The target is Addiction module antidote protein, HigA family, from Bacteria (possibly one domain of it), and the binder is an antibody Fv, with H: marking its heavy chain and L: its light chain, each numbered sequentially from its first residue.

Target sequence: MIHEPLHPGEIIKELCINATGLTVTQVAKKLGVDRTTFSRLINGHAGISPEMAVRLSIALETPAAMWMNLQRDFDLYKAEKRRKKLRVEKITQAAA

Starting design: VH: QVQLQQSGAEVKKPGESLKISCEASGYDFSRRQIGWVRQMPGKGLEWMGIILVLVWIIRYSPPFQGQVTITADRSITTAYLEWSSLKASDTAMYYCARGKSLLSFHFFDPWGQGTLVTVSS VL: DIQMTQSPDSLAVSLGERATINCESSQTLFNSNLGKNLLAWYQQKPGQPPKLLISWASTRASGVPDRFSGSGSGTSFTLTISSLQAEDVAVYYCQQSFTYRLTFGQGTRLEIK

Folding the sequences together gives this model.
Amino acid sequence: MIHEPLHPGEIIKELCINATGLTVTQVAKKLGVDRTTFSRLINGHAGISPEMAVRLSIALETPAAMWMNLQRDFDLYKAEKRRKKLRVEKITQAAA
Amino acid sequence: QVQLQQSGAEVKKPGESLKISCEASGYDFSRRQIGWVRQMPGKGLEWMGIILVLVWIIRYSPPFQGQVTITADRSITTAYLEWSSLKASDTAMYYCARGKSLLSFHFFDPWGQGTLVTVSS
Amino acid sequence: DIQMTQSPDSLAVSLGERATINCESSQTLFNSNLGKNLLAWYQQKPGQPPKLLISWASTRASGVPDRFSGSGSGTSFTLTISSLQAEDVAVYYCQQSFTYRLTFGQGTRLEIK
Repeated sequence: MIHEPLHPGEIIKELCINATGLTVTQVAKKLGVDRTTFSRLINGHAGISPEMAVRLSIALETPAAMWMNLQRDFDLYKAEKRRKKLRVEKITQAAA
Repeated sequence: QVQLQQSGAEVKKPGESLKISCEASGYDFSRRQIGWVRQMPGKGLEWMGIILVLVWIIRYSPPFQGQVTITADRSITTAYLEWSSLKASDTAMYYCARGKSLLSFHFFDPWGQGTLVTVSS
Repeated sequence: DIQMTQSPDSLAVSLGERATINCESSQTLFNSNLGKNLLAWYQQKPGQPPKLLISWASTRASGVPDRFSGSGSGTSFTLTISSLQAEDVAVYYCQQSFTYRLTFGQGTRLEIK
């Protein structure tokens, strides 16, 4: 994975706010969450929970799994940036 | 270099199915919109719909909702436009176009060379 | 849906003179979240696909000559070609992207007088 993934919140902001012209409050209401929860999500202060993925799938008519894939890719990219700092050895069979 | 290569011209009869393609190269296919535009002979441009493969969001312009299917195959970086039953009124030039910026559906650059579809009645 | 109306439908202008094409939208294209107008201009030369000229109502796309300029805001927009060249013969389309239901104007045919 050499591609820098987009933050999931940026994708949601583009599709729900910029594309629609709706306010943060209006979109939060449509998603059934409080404004602060949605604001933290689109500003990158929170990740997509499984429940939020389902809410987005209903609101945007998308597969919920796609939202979880976005979060997975983002989280994995961040973890992979630390690869060189991890102290890990290959798991091998025990010597007889 | 970003390129959109469309499939060749088609001559079809009413009632036949058709799937035309737009093969993308030179960029991260899943993160940019692909839009489809119809241009009937001697007429202007009409947006048909858009797809963002990253989250599989597909949006159709109302006249085309239920009339065509927009899909994609990420593994070969190709978007498709498909009719299950062509009509003579589907005779037109069809363009695909890529979103200029990541995720954004606001502006499109570049455009494919076009696919001429002729449906003779 | 947002209706886009261009004027004139066709225009003949002498080489080196100014060409002006207008575009009116049925509602504002100013997106307060982005602070910008979601209006594009495309050029389609005979036998060619469309080409993006102007984004954000006034920003020239890469490689577009300085003689092309866009202006306007809200519901009224203008494409100006300050000194018409022979290669500018084309149909020009405005396009709104205020919503995902994108629409074009009907097009303005520009010819050499």

Every structure and every verdict on binding here is computed; nothing has been measured in a lab.

## Step 1: L:L34->D

What happens when a greasy leucine in CDR-L1 becomes a negatively charged aspartate? The modelled interaction gets much weaker, so the starting design stays the best so far. L:L34 rests against N18, on a target helix, while L:D34 has no lasting contact with the target. The damage spreads: L:N31 and L:N33 lose hydrogen bonds to the backbone of N18 and I17, and H:R31 loses its packing on L6. A likely reason is that a charged side chain is costly to bury where leucine offered a hydrophobic surface.

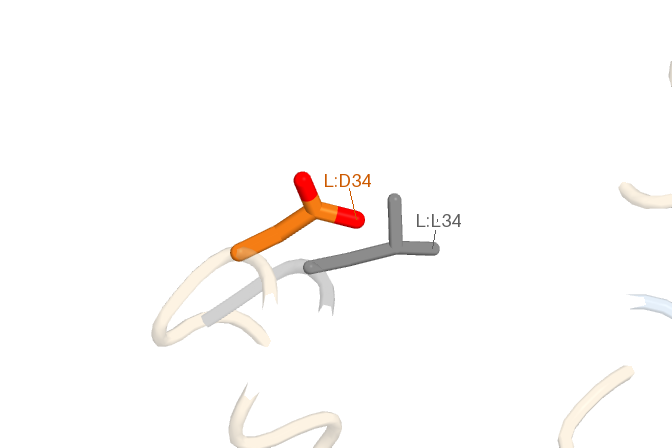
L:L34->D, with the old side chain in gray and the new one in orange, the old binder laid onto the new pose; no target residue (these would be blue) is close enough to be drawn. In every panel, a dashed line is a polar contact in that particular model; a bond that most other predictions lack is treated as absent in the text.

## Step 2: L:T99->G

CDR-L3 carries a threonine at position 99. Does the loop do better or worse with glycine, which has no side chain at all? It scores above the starting design in silico, and L:G99 is carried forward. L:T99 makes only a marginal contact with A19 of the target. With glycine, the binder's backbone at this position forms a hydrogen bond with the backbone of A19, and the neighboring L:Y100 now hydrogen-bonds to the backbone of L15 and packs against A19. Glycine's small size and flexibility probably let the loop settle closer to the helix.

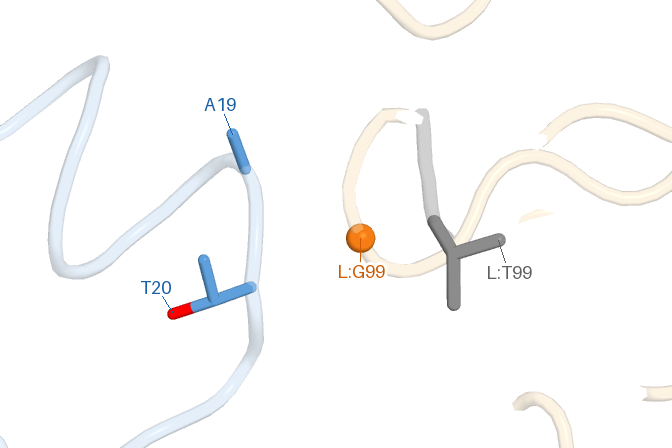
L:T99->G in CDR-L3, shown with A19 and T20 of the target.

## Step 3: H:L54->Y

Would a large, polar-tipped aromatic serve better than leucine at the tip of CDR-H2? In silico, tyrosine underperforms, and the best design so far keeps its leucine. The local contacts alone would not suggest this. H:L54 packs on I11 and L70, and H:Y54 keeps both while adding packing on L6 and a hydrogen bond to its backbone. The losses are next door: H:L52 comes off L15, H:V55 off W67 and H:W56 off P63. The bulkier ring may push the rest of the loop out of place.

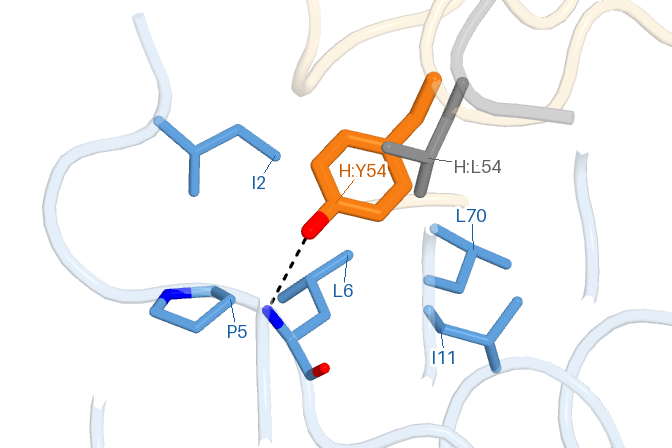
H:L54->Y in CDR-H2, shown with I2, P5, L6, I11 and L70 of the target.

## Step 4: H:I57->T

Threonine has nearly the shape of isoleucine, but a hydroxyl replaces part of the hydrocarbon. Can CDR-H2 afford that swap at position 57? The prediction says no: the edit scores below the best design so far and is dropped. H:I57 packs on L15, in a target helix, and on T62, in a loop. H:T57 stays near both but touches them only lightly. The shorter, more polar side chain presumably gives up hydrophobic contact that this spot rewards.

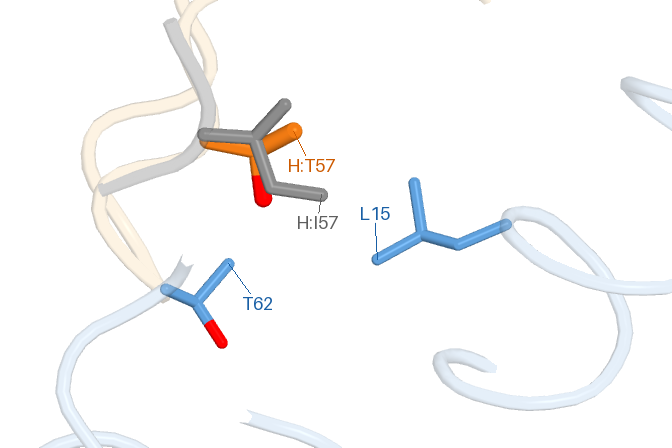
H:I57->T in CDR-H2, shown with L15 and T62 of the target.

## Step 5: L:S97->Y

Serine is small and tyrosine is not. How does CDR-L3 take the larger residue at position 97? The predicted binding falls sharply, and the serine stays. L:S97 itself does little, with only a glancing contact to A19, and L:Y97 has no steady contact with the target. The larger changes are on the heavy chain, where H:L52 loses L15 and H:V55 loses both W67 and L70. New contacts from H:L102 to L6 and from H:S104 to E14 do not make up for it. Perhaps the added bulk shifts how the whole antibody sits.

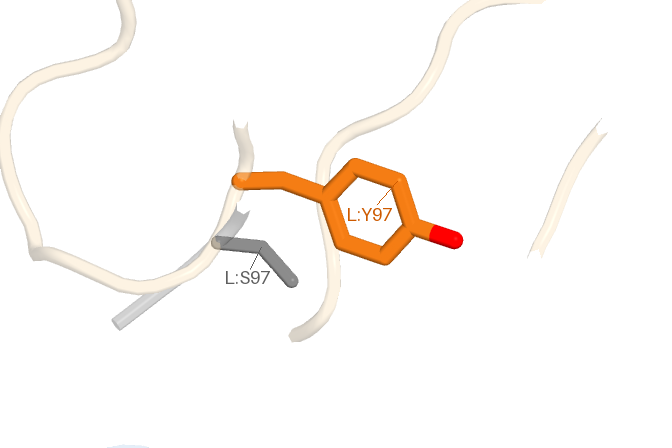
L:S97->Y in CDR-L3; no target residue is close enough to be drawn.

## Step 6: H:L54->V

Back at the tip of CDR-H2, what if the side chain stays hydrophobic but gets shorter? Valine underperforms leucine in silico, so H:L54 remains. The packing of leucine on I11 and L70 shrinks to light touches on M66 and L70, and H:L52 nearby loses its contact with L15. Valine is one carbon smaller than leucine, which may leave it short of the hydrophobic patch between the two target helices' side chains.

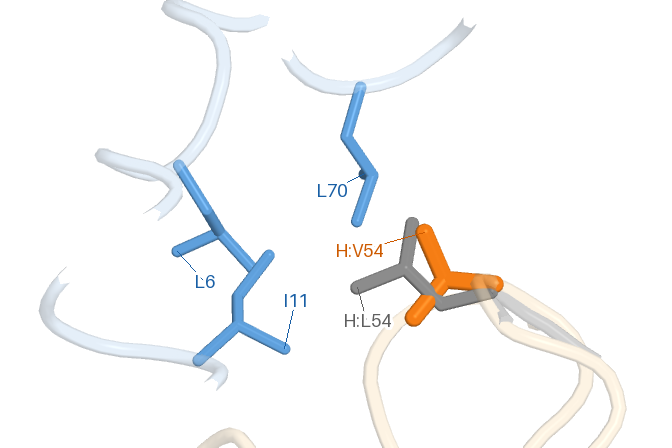
H:L54->V in CDR-H2, shown with L6, I11 and L70 of the target.

## Step 7: L:Y100->P

L:Y100 sits in CDR-L3, right beside the glycine brought in earlier. Can a compact, rigid proline take its place? The modelled interaction gets weaker, and the tyrosine is kept. L:Y100 hydrogen-bonds to the backbone of L15 and packs on A19, and L:P100 does neither. The backbone hydrogen bond between L:G99 and A19 goes too, as does a salt bridge from H:R59 to E61. Proline removes the aromatic ring and stiffens the backbone, and these contacts can't say which matters more.

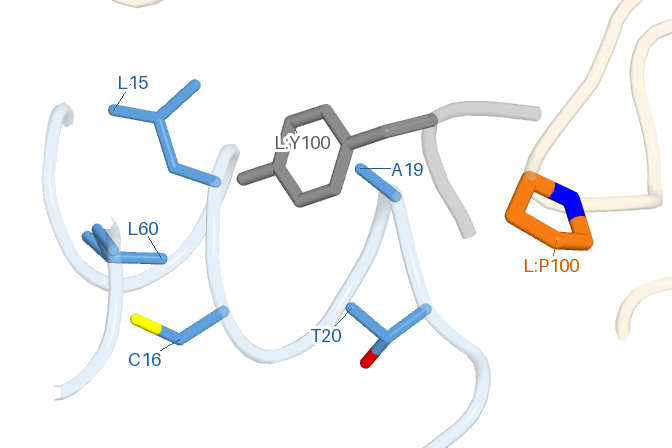
L:Y100->P in CDR-L3, shown with L15, C16, A19, T20 and L60 of the target.

## Step 8: H:I57->M

Position 57 of CDR-H2 comes up again, this time with methionine, which is hydrophobic like isoleucine but longer and more flexible. Does it fit? It outperforms isoleucine in silico, and H:M57 joins the best design so far. The new side chain keeps the packing on L15 and T62 and adds L60. The salt bridge between H:R59 and E61 disappears, yet the prediction still improves, so that bridge doesn't look decisive. The longer side chain probably covers more of the hydrophobic surface.

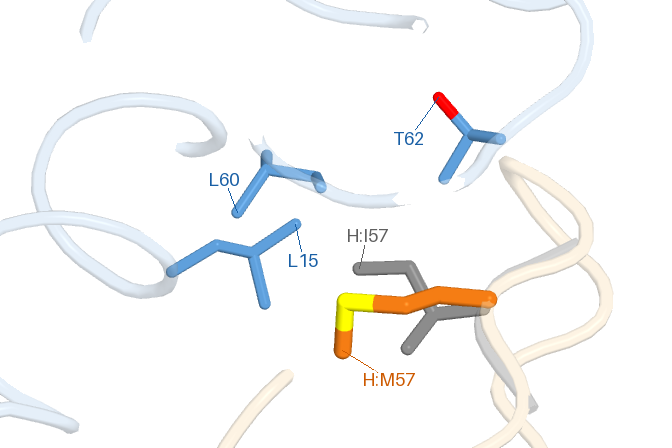
H:I57->M in CDR-H2, shown with L15, L60 and T62 of the target.

## Step 9: H:L54->I

Isoleucine has the same number of carbons as leucine, with the branch moved closer to the backbone. Does that matter at position 54? Barely: the two score about level, and the best design so far keeps leucine. H:I54 still packs on L70 but no longer on I11. Since the size and greasiness are unchanged, holding on to L70 may be enough here.

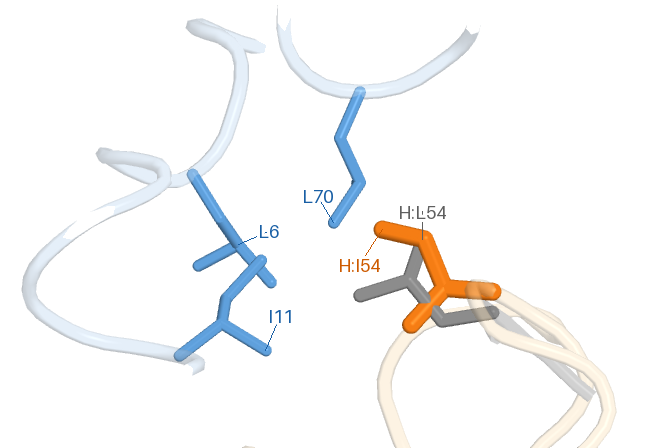
H:L54->I in CDR-H2, shown with L6, I11 and L70 of the target.

## Step 10: L:N33->S

In CDR-L1, asparagine 33 gives way to serine, which is also polar but shorter. How much does the length count? Very little, by the prediction, which barely moves; the asparagine stays. That is surprising, because L:N33 hydrogen-bonds to the backbone of I17, G21 and L22 and packs on I17 and G21, while L:S33 only grazes I17, N18 and G21. One new contact appears, a hydrogen bond from H:H106 to the backbone of N18. It may compensate in part, but the contacts don't fully explain the tie.

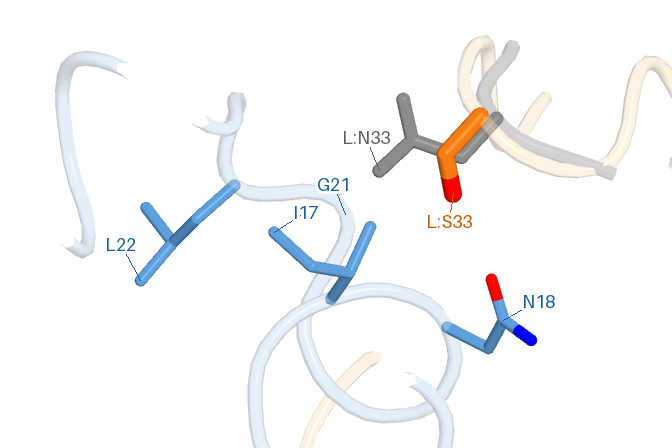
L:N33->S in CDR-L1, shown with I17, N18, G21 and L22 of the target.

## Step 11: L:N31->Y

What does a big aromatic do two positions earlier in the same loop? It leaves the predicted binding about where it was, and L:N31 is retained. The asparagine hydrogen-bonds to the backbone of N18; the tyrosine makes a similar bond to the backbone of A19 and packs on G21. H:H106 picks up a hydrogen bond to the backbone of N18, while L:N33 loses both its bond to the backbone of I17 and its packing there. Gains and losses seem roughly to cancel.

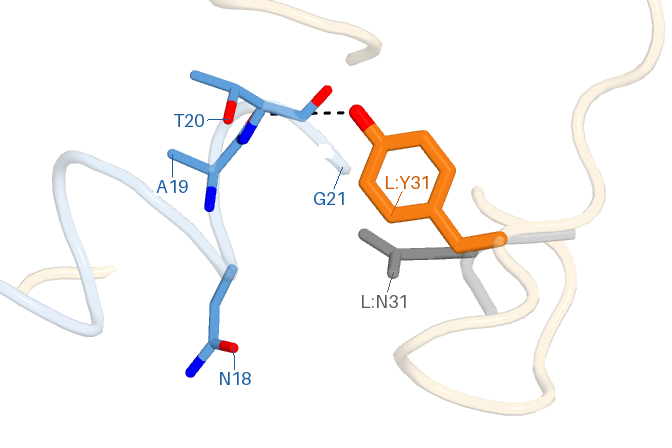
L:N31->Y in CDR-L1, shown with N18, A19, T20 and G21 of the target.

## Step 12: L:L34->F

Aspartate was the first residue tried at position 34 of CDR-L1. How does phenylalanine, large and hydrophobic, compare with leucine? The two are close to even in silico, and leucine stays. Both pack on N18, and the only listed loss is the hydrogen bond from L:N33 to the backbone of G21. The position apparently accepts a larger side chain as long as it is hydrophobic.

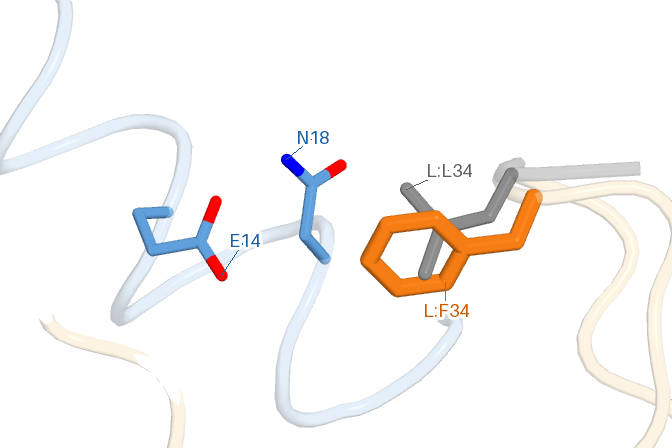
L:L34->F in CDR-L1, shown with E14 and N18 of the target.

## Step 13: L:F98->V

L:F98 is an aromatic residue in the middle of CDR-L3. Is anything lost by trimming it to valine? Nothing noticeable: the predicted score holds steady, and the phenylalanine is kept. Its touch on A19 and T20 is slight to begin with, and valine's touch on A19 is just as slight. H:F105 also gains packing on A19. A side chain that does so little at the interface can probably shrink at little cost.

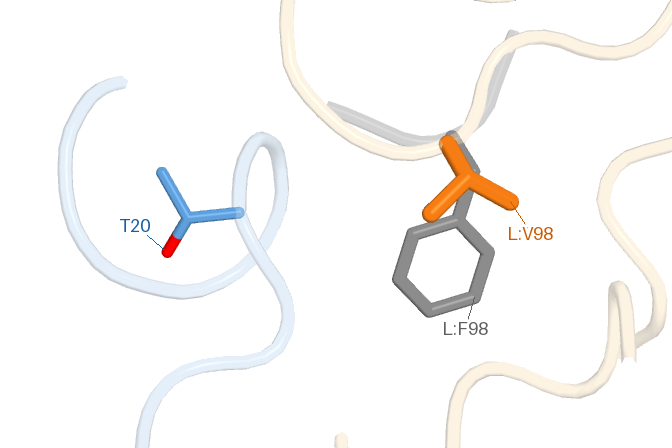
L:F98->V in CDR-L3, shown with T20 of the target.

## Step 14: L:L34->V

And if the hydrophobic side chain at position 34 gets smaller instead of larger? Valine performs on a par with leucine in the model, so the best design so far is unchanged. L:V34 packs on N18 just as L:L34 does, with no other contact shifting. Hydrophobic character seems to matter more here than exact size.

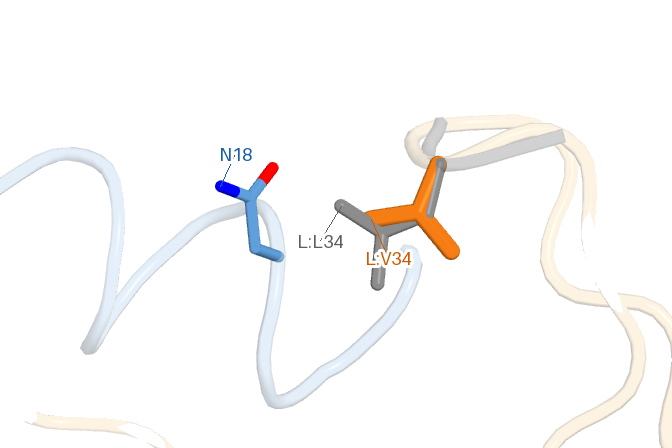
L:L34->V in CDR-L1, shown with N18 of the target.

## Step 15: H:Q33->W

H:Q33, in CDR-H1, is polar. What if it becomes tryptophan, the largest aromatic? The modelled interaction gets stronger, and H:W33 is carried forward. The glutamine has no steady contact with the target, whereas the tryptophan packs on L15. Its neighbors rearrange: H:M57 and H:F105 both leave L15, and F105 packs on A19 instead. A broad aromatic surface against a leucine is a plausible source of the gain.

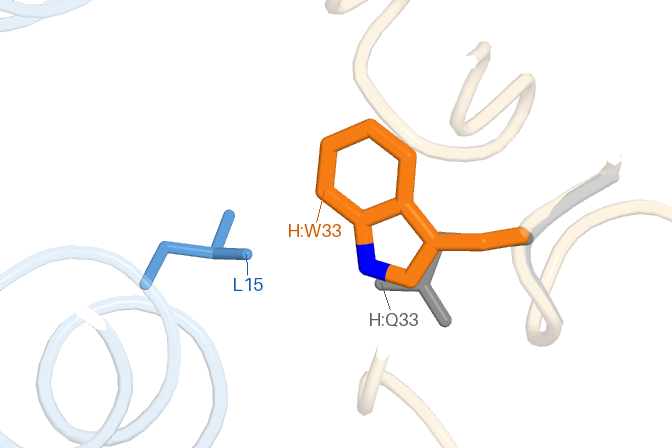
H:Q33->W in CDR-H1, shown with L15 of the target.

## Step 16: H:L103->I

CDR-H3 reaches the target through H:L103. Will isoleucine do the same job? It does about as well in silico, and the leucine stays. Both pack on L6, I11 and E14, and isoleucine adds L15. H:M57 regains L15 while H:V55 loses L70. With similar size and the same hydrophobic character, a near tie is reasonable.

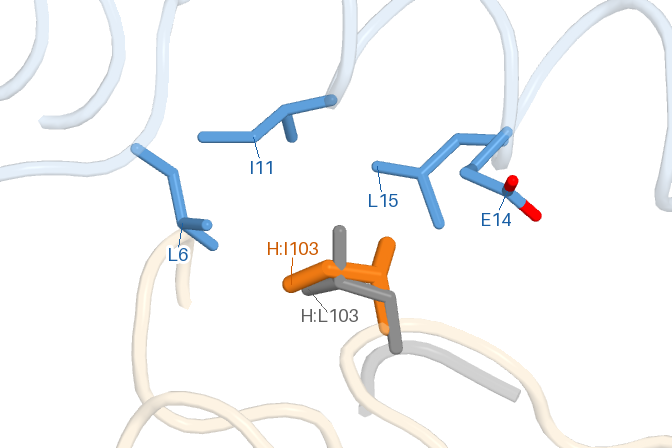
H:L103->I in CDR-H3, shown with L6, I11, E14 and L15 of the target.

## Step 17: L:Y100->F

Phenylalanine is tyrosine without the hydroxyl. Does position 100 of CDR-L3 need that group? Apparently not much, since the prediction is nearly unchanged and the tyrosine remains. The hydrogen bond to the backbone of L15 goes, along with packing on T20, but the ring still packs on A19. That shared aromatic contact may carry most of this residue's value.

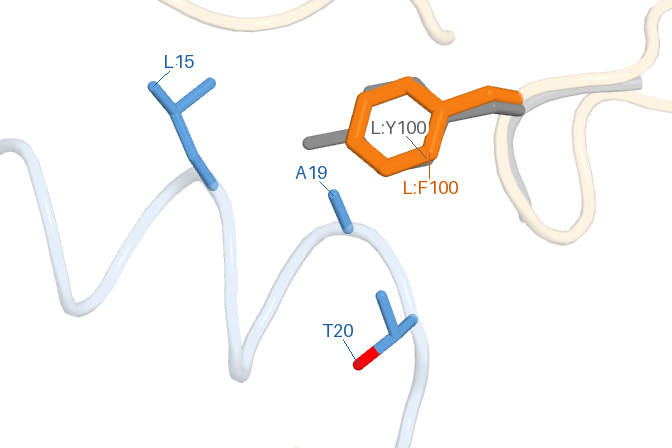
L:Y100->F in CDR-L3, shown with L15, A19 and T20 of the target.

## What this target wants

The overall best design combines L:T99->G, H:I57->M and H:Q33->W, and it is predicted to bind far better than the start.

Final design: VH: QVQLQQSGAEVKKPGESLKISCEASGYDFSRRWIGWVRQMPGKGLEWMGIILVLVWMIRYSPPFQGQVTITADRSITTAYLEWSSLKASDTAMYYCARGKSLLSFHFFDPWGQGTLVTVSS VL: DIQMTQSPDSLAVSLGERATINCESSQTLFNSNLGKNLLAWYQQKPGQPPKLLISWASTRASGVPDRFSGSGSGTSFTLTISSLQAEDVAVYYCQQSFGYRLTFGQGTRLEIK

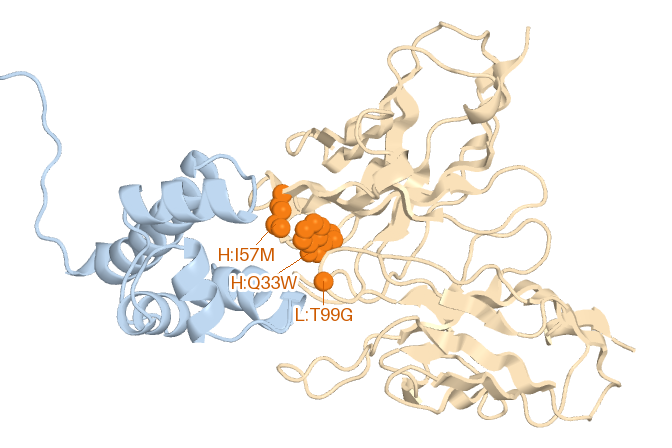
The whole final complex, with the target in pale blue, the binder in pale orange and the side chains that differ from the start as orange spheres.

The predictions favor a hydrophobic heavy-chain surface against the target's helices. At H:54, leucine or isoleucine suits the area around L70; valine and tyrosine both score lower, so mid-sized and aliphatic is the safer choice. At H:57, a long hydrophobic side chain such as methionine is favored over isoleucine, and polar threonine is disfavored. At H:33, tryptophan against L15 beats a glutamine that touches nothing. At H:103, leucine and isoleucine are interchangeable.

On the light chain, L:34 wants something hydrophobic beside N18: leucine, valine and phenylalanine score alike, while aspartate is strongly disfavored. L:100 favors an aromatic ring near A19, with or without a hydroxyl, over proline. Glycine at L:99 is favored over threonine, perhaps because it lets the backbones meet. L:31, L:33 and L:98 tolerate the single change tried at each, so their contacts look less critical than they appear.

The main things to avoid are a charge at L:34 and bulk at L:97, though the second rests on one variant. Counting contacts is also a poor guide: H:L54->Y gains some locally and still scores lower. H:R31, H:V55, H:W56 and H:R59 touch the target in the final model, but no edit tests them, so their importance remains open.